# Editing a minibinder against a glutaredoxin domain

The starting design was a 77-residue minibinder that laid its β-strands and adjoining loops against a eukaryotic glutaredoxin domain-containing protein.

Target sequence: MSSSQAMMRVQQLISSAFVVVFSKSWCPFCDRVKHIFRTLGVSIKVVELNEEKDGSAMQTALYELTRQRTVPNVFINGQHLGGCDQVMELERKGALKKLLEPVLTA

Starting design: QNEDYEVVDEVDVTFLSEAELKEAHREMAEKYLGEDWEKLMEKVEEDAFFDAKYGDWAFALDEKSDGSLLLQLWRRR

The predicted pose of the binder on its target:
């Protein structure tokens, strides 16, 4: 997959669901983030980069878009939120639930 | 799951070059994995961002909201 194709795929995935988590299926930080969203009752789209044929090219595209090199890499409503630390901080402050209101009780 | 893993070691790698980051991975793998350290390092070299899993061991980078970056070694309990 070319870098242009990887960028297009990543951008398409970012817009494909309200919450999108780019992940590696064995990563403990990714598991923590998934658990946080699922405990709040929010449906998430998970993209397991280690299971994607061109996952490395997709992760490179994510870095170019966001300057985040790590997984989990989280997008809400098409906007980059951040990684595990950012999700945990927002959850601790109660701000994550506010960001998720459009999908929580709809 | 987070219940299945414990953090065994971590080091701040925020200001390390790519070569220094690879060396930090190597130093941790050698310190904790015994004979298997090279196998984990092969997995590190296969990933463009140095994420890796081998057996019960995993490397992950924890990027904090303040921009600091921690390299962590995890072990499945």
């Amino acid at each position: 997959m070319s870098s242009s194709q990887a960028m297009m795929r990543v951008q398409q995935l970012i817009s494909s669901a309200f919450v999108v988590v780019f992940s590696k299926s064995w990563c403990p930080f990714c598991d923590r983030v998934k658990h946080i969203f699922r405990t709040l009752g929010v449906s998430i789209k998970v993209v397991e980069l280690n299971e994607e044929k061109d996952g490395s090219a997709m992760q490179t595209a994510l870095y170019e878009l966001t300057r985040q090199r790590t997984v989990p890499n989280v997008f809400i409503n098409g906007q980059h939120l951040g990684g595990c630390d950012q999700v945990m901080e927002l959850e601790r402050k109660g701000a994550l639930k506010k960001l998720l209101e459009p999908v929580l009780t709809a | 799951q987070n219940e299945d893993y414990e953090v065994v070691d971590e080091v701040d790698v925020t200001f390390l070059s790519e070569a220094e980051l690879k060396e930090a991975h190597r130093e941790m793998a050698e310190k904790y994995l015994g004979e298997d350290w090279e196998k984990l390092m092969e997995k590190v070299e296969e990933d463009a961002f140095f994420d890796a899993k081998y057996g019960d061991w995993a490397f992950a980078l924890d990027e904090k909201s303040d921009g600091s970056l921690l390299l962590q070694l995890w072990r499945r309990r």

The binder's Tyr5, Lys53, Ala58, Ala60, Asp62, Gln72 and Trp74 covered the target's Trp26, Pro28 and Phe29. To one side, binder Phe49 rested against a target helix, while Asp47 and Asp51 formed salt bridges with target Lys24. To the other, binder Lys64 and Ser65 made polar contacts with target Asp85.

All structures and effects here were computed, and none was confirmed by experiment. Each variant was compared with the parent sequence, meaning the best design up to that point.

## p.Asp51Thr

The binder's loop residue Asp51 lay against target Trp26 and paired with Lys24. With p.Asp51Thr, predicted binding went down. The variant could not be placed reliably on the target, but threonine cannot form a salt bridge, so the missing charge was a plausible cause.

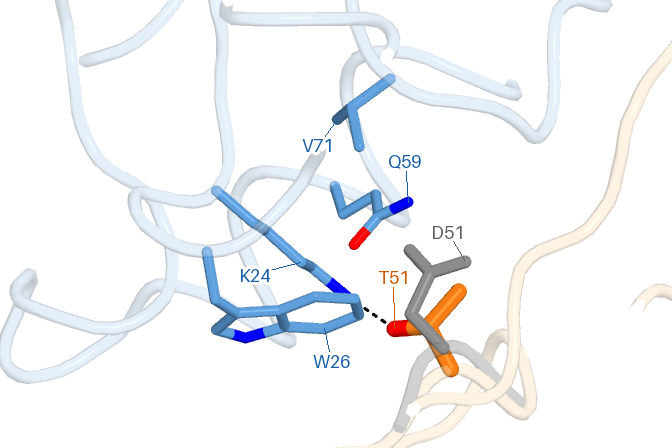
p.Asp51Thr near target Lys24, Trp26, Gln59 and Val71, with the old side chain gray, the new one orange and target residues blue. Dashes in these pictures mark polar contacts in a single prediction; the text follows the consensus of the predictions, so the two can differ.

## p.Leu61Phe

Binder Leu61, on the third strand, only grazed target Phe29, Thr70 and Val71. Against the parent sequence, p.Leu61Phe lost on predicted affinity. No dependable arrangement of the complex emerged. Despite its faint contacts, leucine may have provided a fit that a rigid ring could not reproduce.

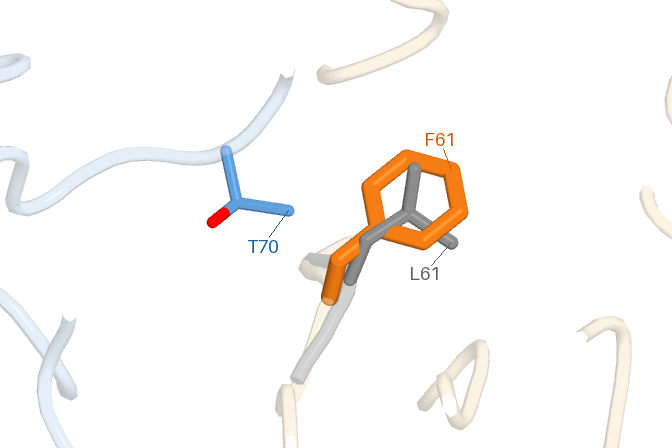
p.Leu61Phe beside target Thr70.

## p.Ala52Leu

Binder Ala52, on the second strand, made marginal contact with target Trp26. Placed in the parent sequence, p.Ala52Leu shifted modelled binding very unfavorably. The binding geometry became uncertain, perhaps because there was little room for more than a methyl group.

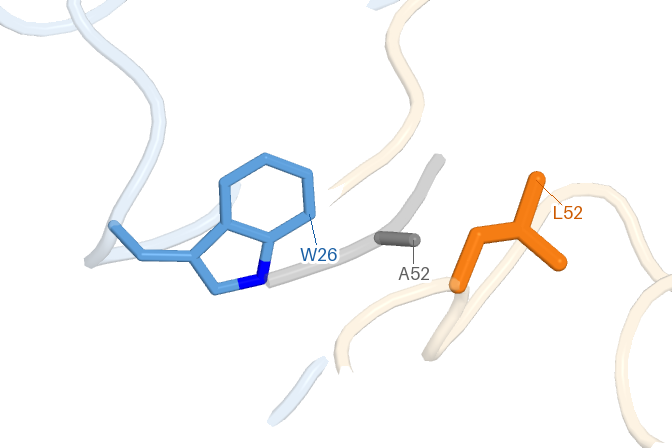
p.Ala52Leu beside target Trp26.

## p.Gln72Thr

Binder Gln72, on the fourth strand, leaned on target Phe29. The p.Gln72Thr variant was predicted to bind far more avidly and became the parent sequence.

Thr72 kept that contact, while binder Gln1 lost a backbone hydrogen bond to target Asp31. The contacts alone did not explain the gain. Threonine is short, β-branched and well suited to strands, so it may have offered the aromatic ring a steadier surface than flexible glutamine.

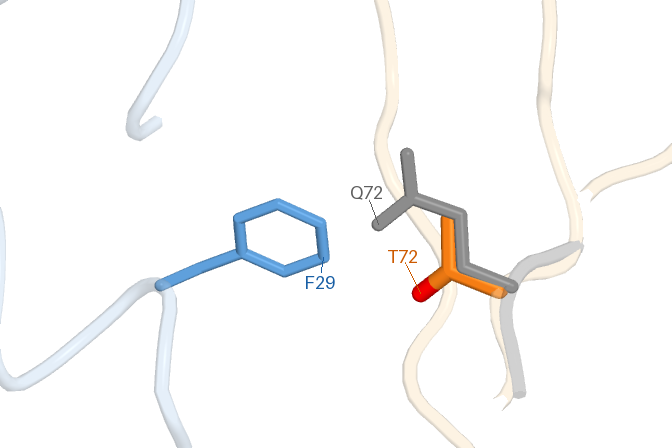
p.Gln72Thr beside target Phe29.

## p.Phe59Tyr + p.Leu61Glu

On the binder's third strand, Phe59 brushed target Trp26, and Leu61 brushed Phe29, Thr70 and Val71. The computed effect of p.Phe59Tyr + p.Leu61Glu on binding was a large reduction. The complex had no trustworthy placement. Adding a hydroxyl and a charge at hydrophobic positions may have disturbed the sheet, though neither edit was isolated.

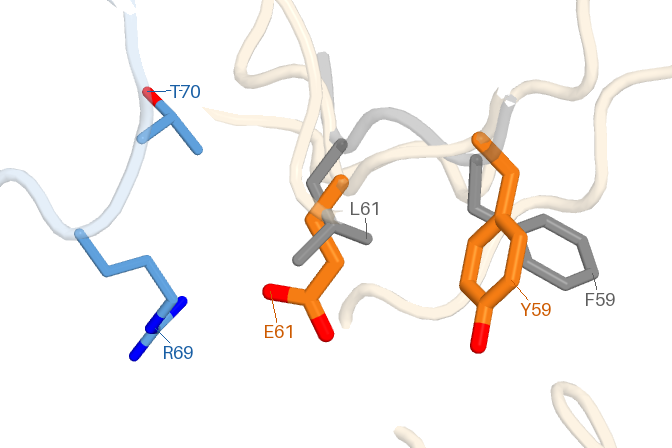
p.Phe59Tyr + p.Leu61Glu, laid onto the earlier design's pose, near target Arg69 and Thr70.

## p.Phe59Trp + p.Leu61Lys

The same binder residues, Phe59 near target Trp26 and Leu61 near Phe29, Thr70 and Val71, were changed again. For p.Phe59Trp + p.Leu61Lys, the prediction was strongly unfavorable, and the docking was again unresolved. Every variant replacing Leu61 had fared poorly, which suggested a need for its aliphatic shape, although the edits at position 59 could also have contributed.

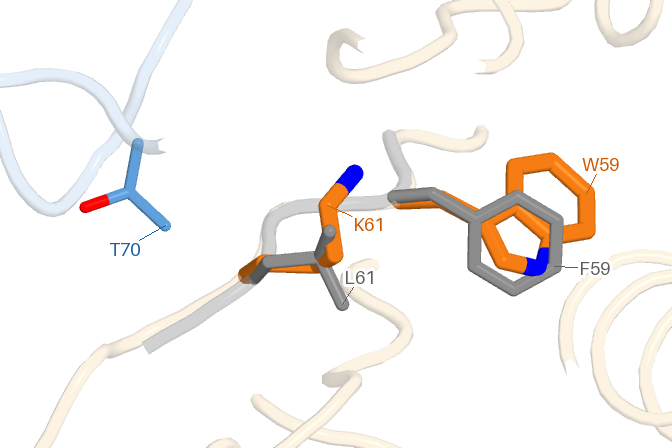
p.Phe59Trp + p.Leu61Lys near target Thr70.

## p.Trp74Val

Binder Trp74, on the fourth strand, spanned target Pro28 and Phe29. With p.Trp74Val, predicted binding fell. Valine still reached Pro28 but no longer Phe29, and a new contact between binder Tyr5 and target Trp26 did not compensate. The broad indole was probably needed to cover both rings.

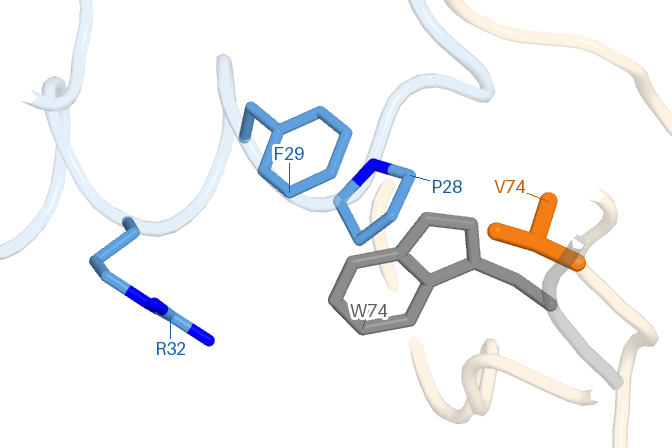
p.Trp74Val near target Pro28, Phe29 and Arg32.

## p.Tyr32His + p.Glu63Asp

Binder Tyr32, in the first helix, had no consistent target contact, while Glu63, on the third strand, lay against target Thr70. The p.Tyr32His + p.Glu63Asp variant won on predicted affinity, and both edits were carried forward.

His32 likewise made no lasting contact. Asp63 stayed against Thr70 and gained a backbone hydrogen bond to target Gln86, which also bonded to binder Ser65. The shorter acid may have let this edge settle closer, but the credit could not be divided between the edits.

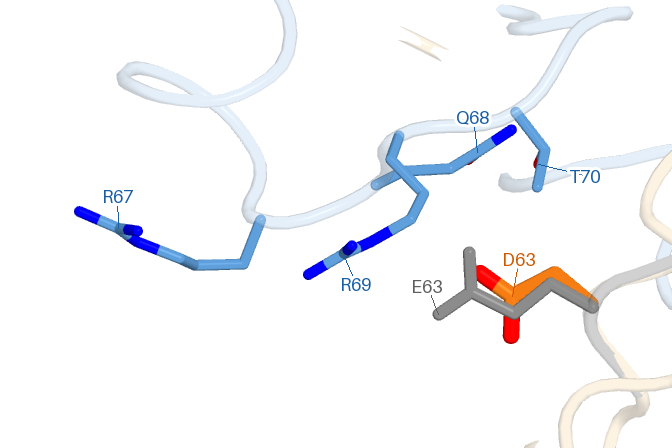
p.Glu63Asp near target Arg67, Gln68, Arg69 and Thr70.

## p.Phe50Leu

The binder's loop residue Phe50 had no persistent contact with the target. In the parent sequence, p.Phe50Leu left modelled binding about where it was and was not retained. Leucine did not engage the target either, consistent with a position outside the interface.

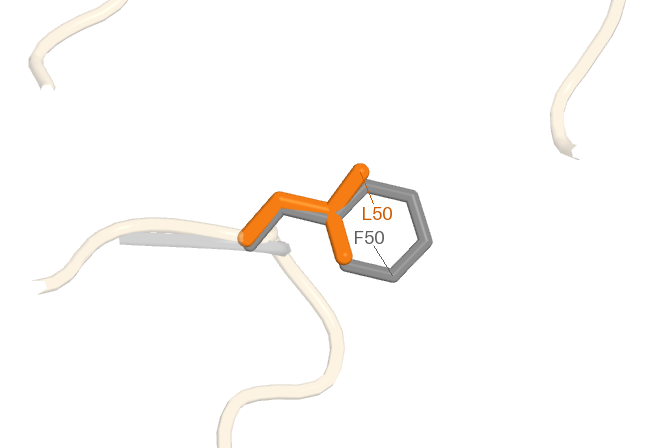
p.Phe50Leu, with no target residue close enough to be drawn.

## p.Phe49Tyr + p.Asp62His

The binder's loop residue Phe49 nestled among target Gln59, Thr60, Tyr63 and Arg69, and its strand residue Asp62 touched Phe29. The p.Phe49Tyr + p.Asp62His variant was expected to bind less avidly than the parent sequence.

Tyr49 kept Gln59 and Arg69 and hydrogen-bonded to Thr60, but lost Tyr63. His62 touched target Phe29 and Asp85. Hydrogen bonds from binder Asp51 to target Gln59 and from binder Asp63 to target Gln86 disappeared, as did binder Lys64's salt bridge with Asp85. Histidine may have crowded that polar edge, though both edits remained suspects.

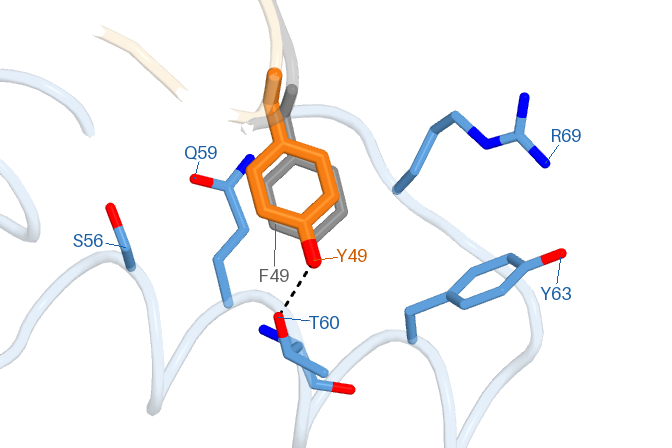
p.Phe49Tyr near target Ser56, Gln59, Thr60, Tyr63 and Arg69.

## p.Leu69Arg

Binder Leu69, on the fourth strand, lightly touched target Arg69 and Thr70. The computed effect of p.Leu69Arg was a sharp reduction in binding. No credible bound orientation was found. Repulsion between the new arginine and the target's own was one possibility, and lost hydrophobic packing was another.

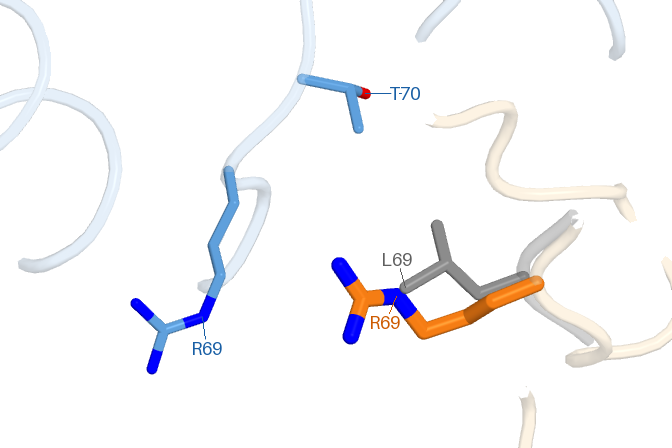
Binder edit p.Leu69Arg beside target Arg69 and Thr70.

## p.Phe49Leu

Binder Phe49 still contacted target Gln59, Thr60, Tyr63 and Arg69. For p.Phe49Leu, the predicted outcome was highly unfavorable.

Leucine kept Gln59 and Arg69 but lost Thr60 and Tyr63. Binder Ala48 came against target Ser56, while binder Ser65 lost its hydrogen bond to target Gln86. Hydrophobicity alone seemed insufficient where a flat ring had reached across the site.

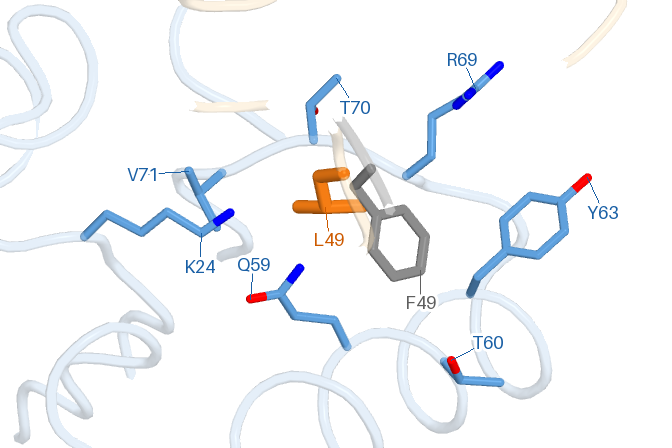
p.Phe49Leu near target Lys24, Gln59, Thr60, Tyr63, Arg69, Thr70 and Val71.

## p.Tyr5Gln + p.Phe59Trp

Binder Tyr5, on the first strand, rested on target Pro28, and Phe59 skimmed Trp26. With p.Tyr5Gln + p.Phe59Trp, predicted binding dropped steeply.

Gln5 still met Pro28, but Trp59 held no stable contact, and binder Asp63 and Ser65 lost their hydrogen bonds to target Gln86. Aromatic rings stack well on proline, so glutamine may have been a poorer partner. The bulkier Trp59 could equally have distorted the sheet.

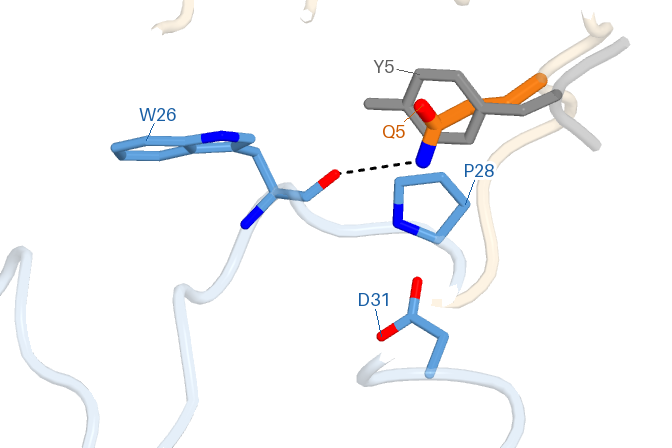
p.Tyr5Gln near target Trp26, Pro28 and Asp31.

## p.Ala58Val

Binder Ala58, on the third strand, sat against target Trp26. The p.Ala58Val variant beat the parent sequence on predicted affinity and replaced it.

Valine kept Trp26 and also reached Pro28, although binder Asp51 lost its hydrogen bond to target Gln59. The added methyl groups probably filled spare hydrophobic space, with a side chain that also suits a strand.

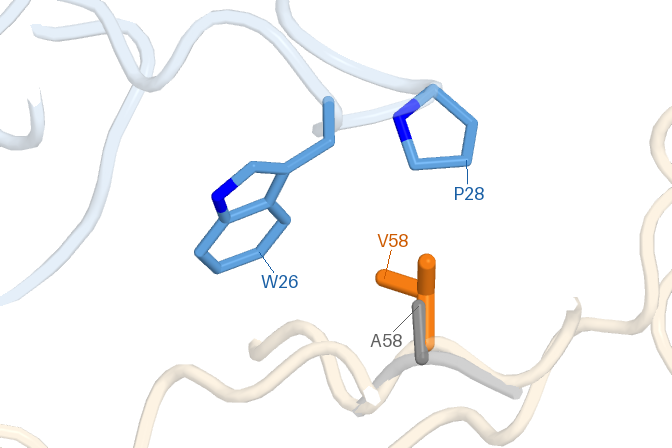
p.Ala58Val beside target Trp26 and Pro28.

## p.Asp62Val + p.Asp63Arg

On the third strand, binder Asp62 touched target Phe29, while Asp63 touched Thr70 and bonded through the backbone to Gln86. Together, p.Asp62Val + p.Asp63Arg left modelled binding essentially unchanged and were not kept.

Val62 maintained the Phe29 contact. Arg63 preserved the backbone bond but left Thr70, and binder Ser65 lost its bond to target Gln86. Neither acid appeared essential, though opposing effects might have cancelled.

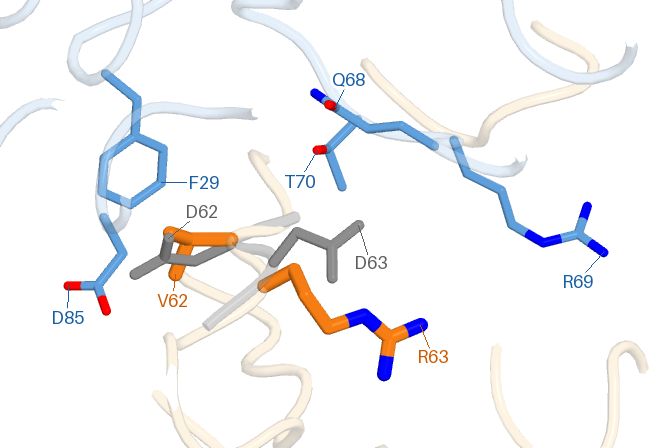
p.Asp62Val + p.Asp63Arg near target Phe29, Gln68, Arg69, Thr70 and Asp85.

## p.Phe49Trp + p.Ala52Ile

Binder Phe49 lay among target Gln59, Thr60, Tyr63 and Arg69, and Ala52 just reached Trp26. The p.Phe49Trp + p.Ala52Ile variant was expected to bind much less avidly.

Trp49 kept those neighbors and hydrogen-bonded to the backbone of target Ser56, while Ile52 remained marginal. However, binder Asp51 lost its salt bridge with target Lys24, binder Val58 left target Pro28, and binder Ser65 lost target Gln86. Extra bulk may have shifted the interface. The earlier Leu52 result cast suspicion on Ile52 without clearing Trp49.

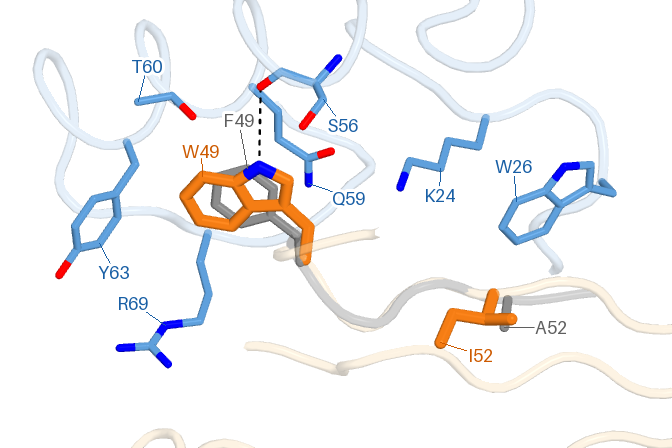
p.Phe49Trp + p.Ala52Ile near target Lys24, Trp26, Ser56, Gln59, Thr60, Tyr63 and Arg69.

## p.Phe49Tyr

Here binder Phe49, still against target Gln59, Thr60, Tyr63 and Arg69, was changed alone. The computed effect of p.Phe49Tyr on binding was roughly neutral, so the parent sequence stood.

Tyrosine gave up Tyr63 but hydrogen-bonded to the side chain and backbone of Thr60, apparently an even trade. This pointed toward His62 as the liability in the earlier pair, although the parent sequence had since acquired Val58.

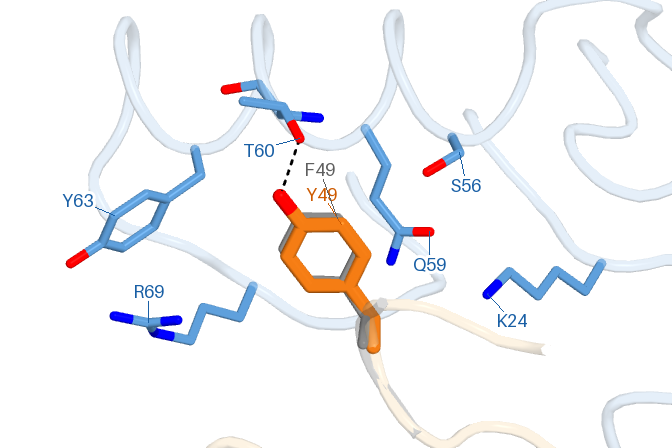
p.Phe49Tyr near target Lys24, Ser56, Gln59, Thr60, Tyr63 and Arg69.

## The final design

The best design combined p.Tyr32His + p.Ala58Val + p.Glu63Asp + p.Gln72Thr. It was predicted to bind far better than the starting design, with a confidently modelled interface.

Final sequence: QNEDYEVVDEVDVTFLSEAELKEAHREMAEKHLGEDWEKLMEKVEEDAFFDAKYGDWVFALDDKSDGSLLLTLWRRR

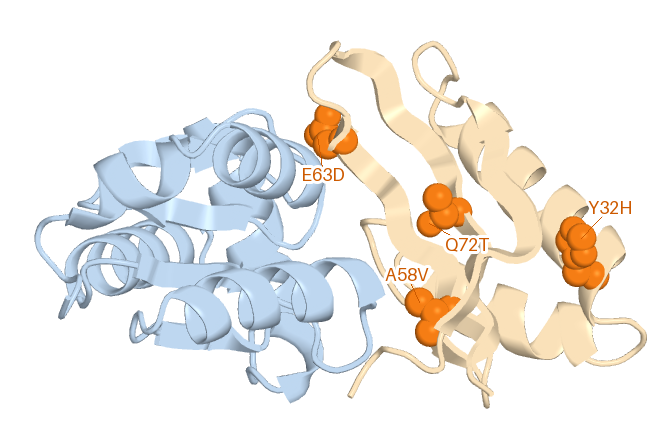
The whole final complex, with the target pale blue, the binder pale orange and side chains differing from the start as orange spheres.

## What this target wants from a binder

The predictions favored close coverage of the target's Trp26, Pro28 and Phe29. On the binder, this meant compact β-branched residues at positions 58 and 72, valine and threonine respectively, alongside the broad ring of Trp74. Tyr5 also covered Pro28, though it was never changed alone.

On one flank, the models favored phenylalanine or tyrosine at binder position 49, against target Gln59, Thr60 and Arg69, and an acid at position 51, facing target Lys24. On the other, the best design used binder Asp63, Lys64 and Ser65 to engage target Asp85, Gln86 and Glu89 through hydrogen bonds and a salt bridge. Binder position 50 and the 62–63 pair showed some latitude.

The predictions argued against shrinking binder Phe49 or Trp74, enlarging Ala52, replacing Leu61, or putting arginine at position 69. Variants carrying His62 or a larger ring at 59 also fared poorly, though always with another edit. Even residues that scarcely met the target were often best left alone, possibly because they held the contacting strands in shape.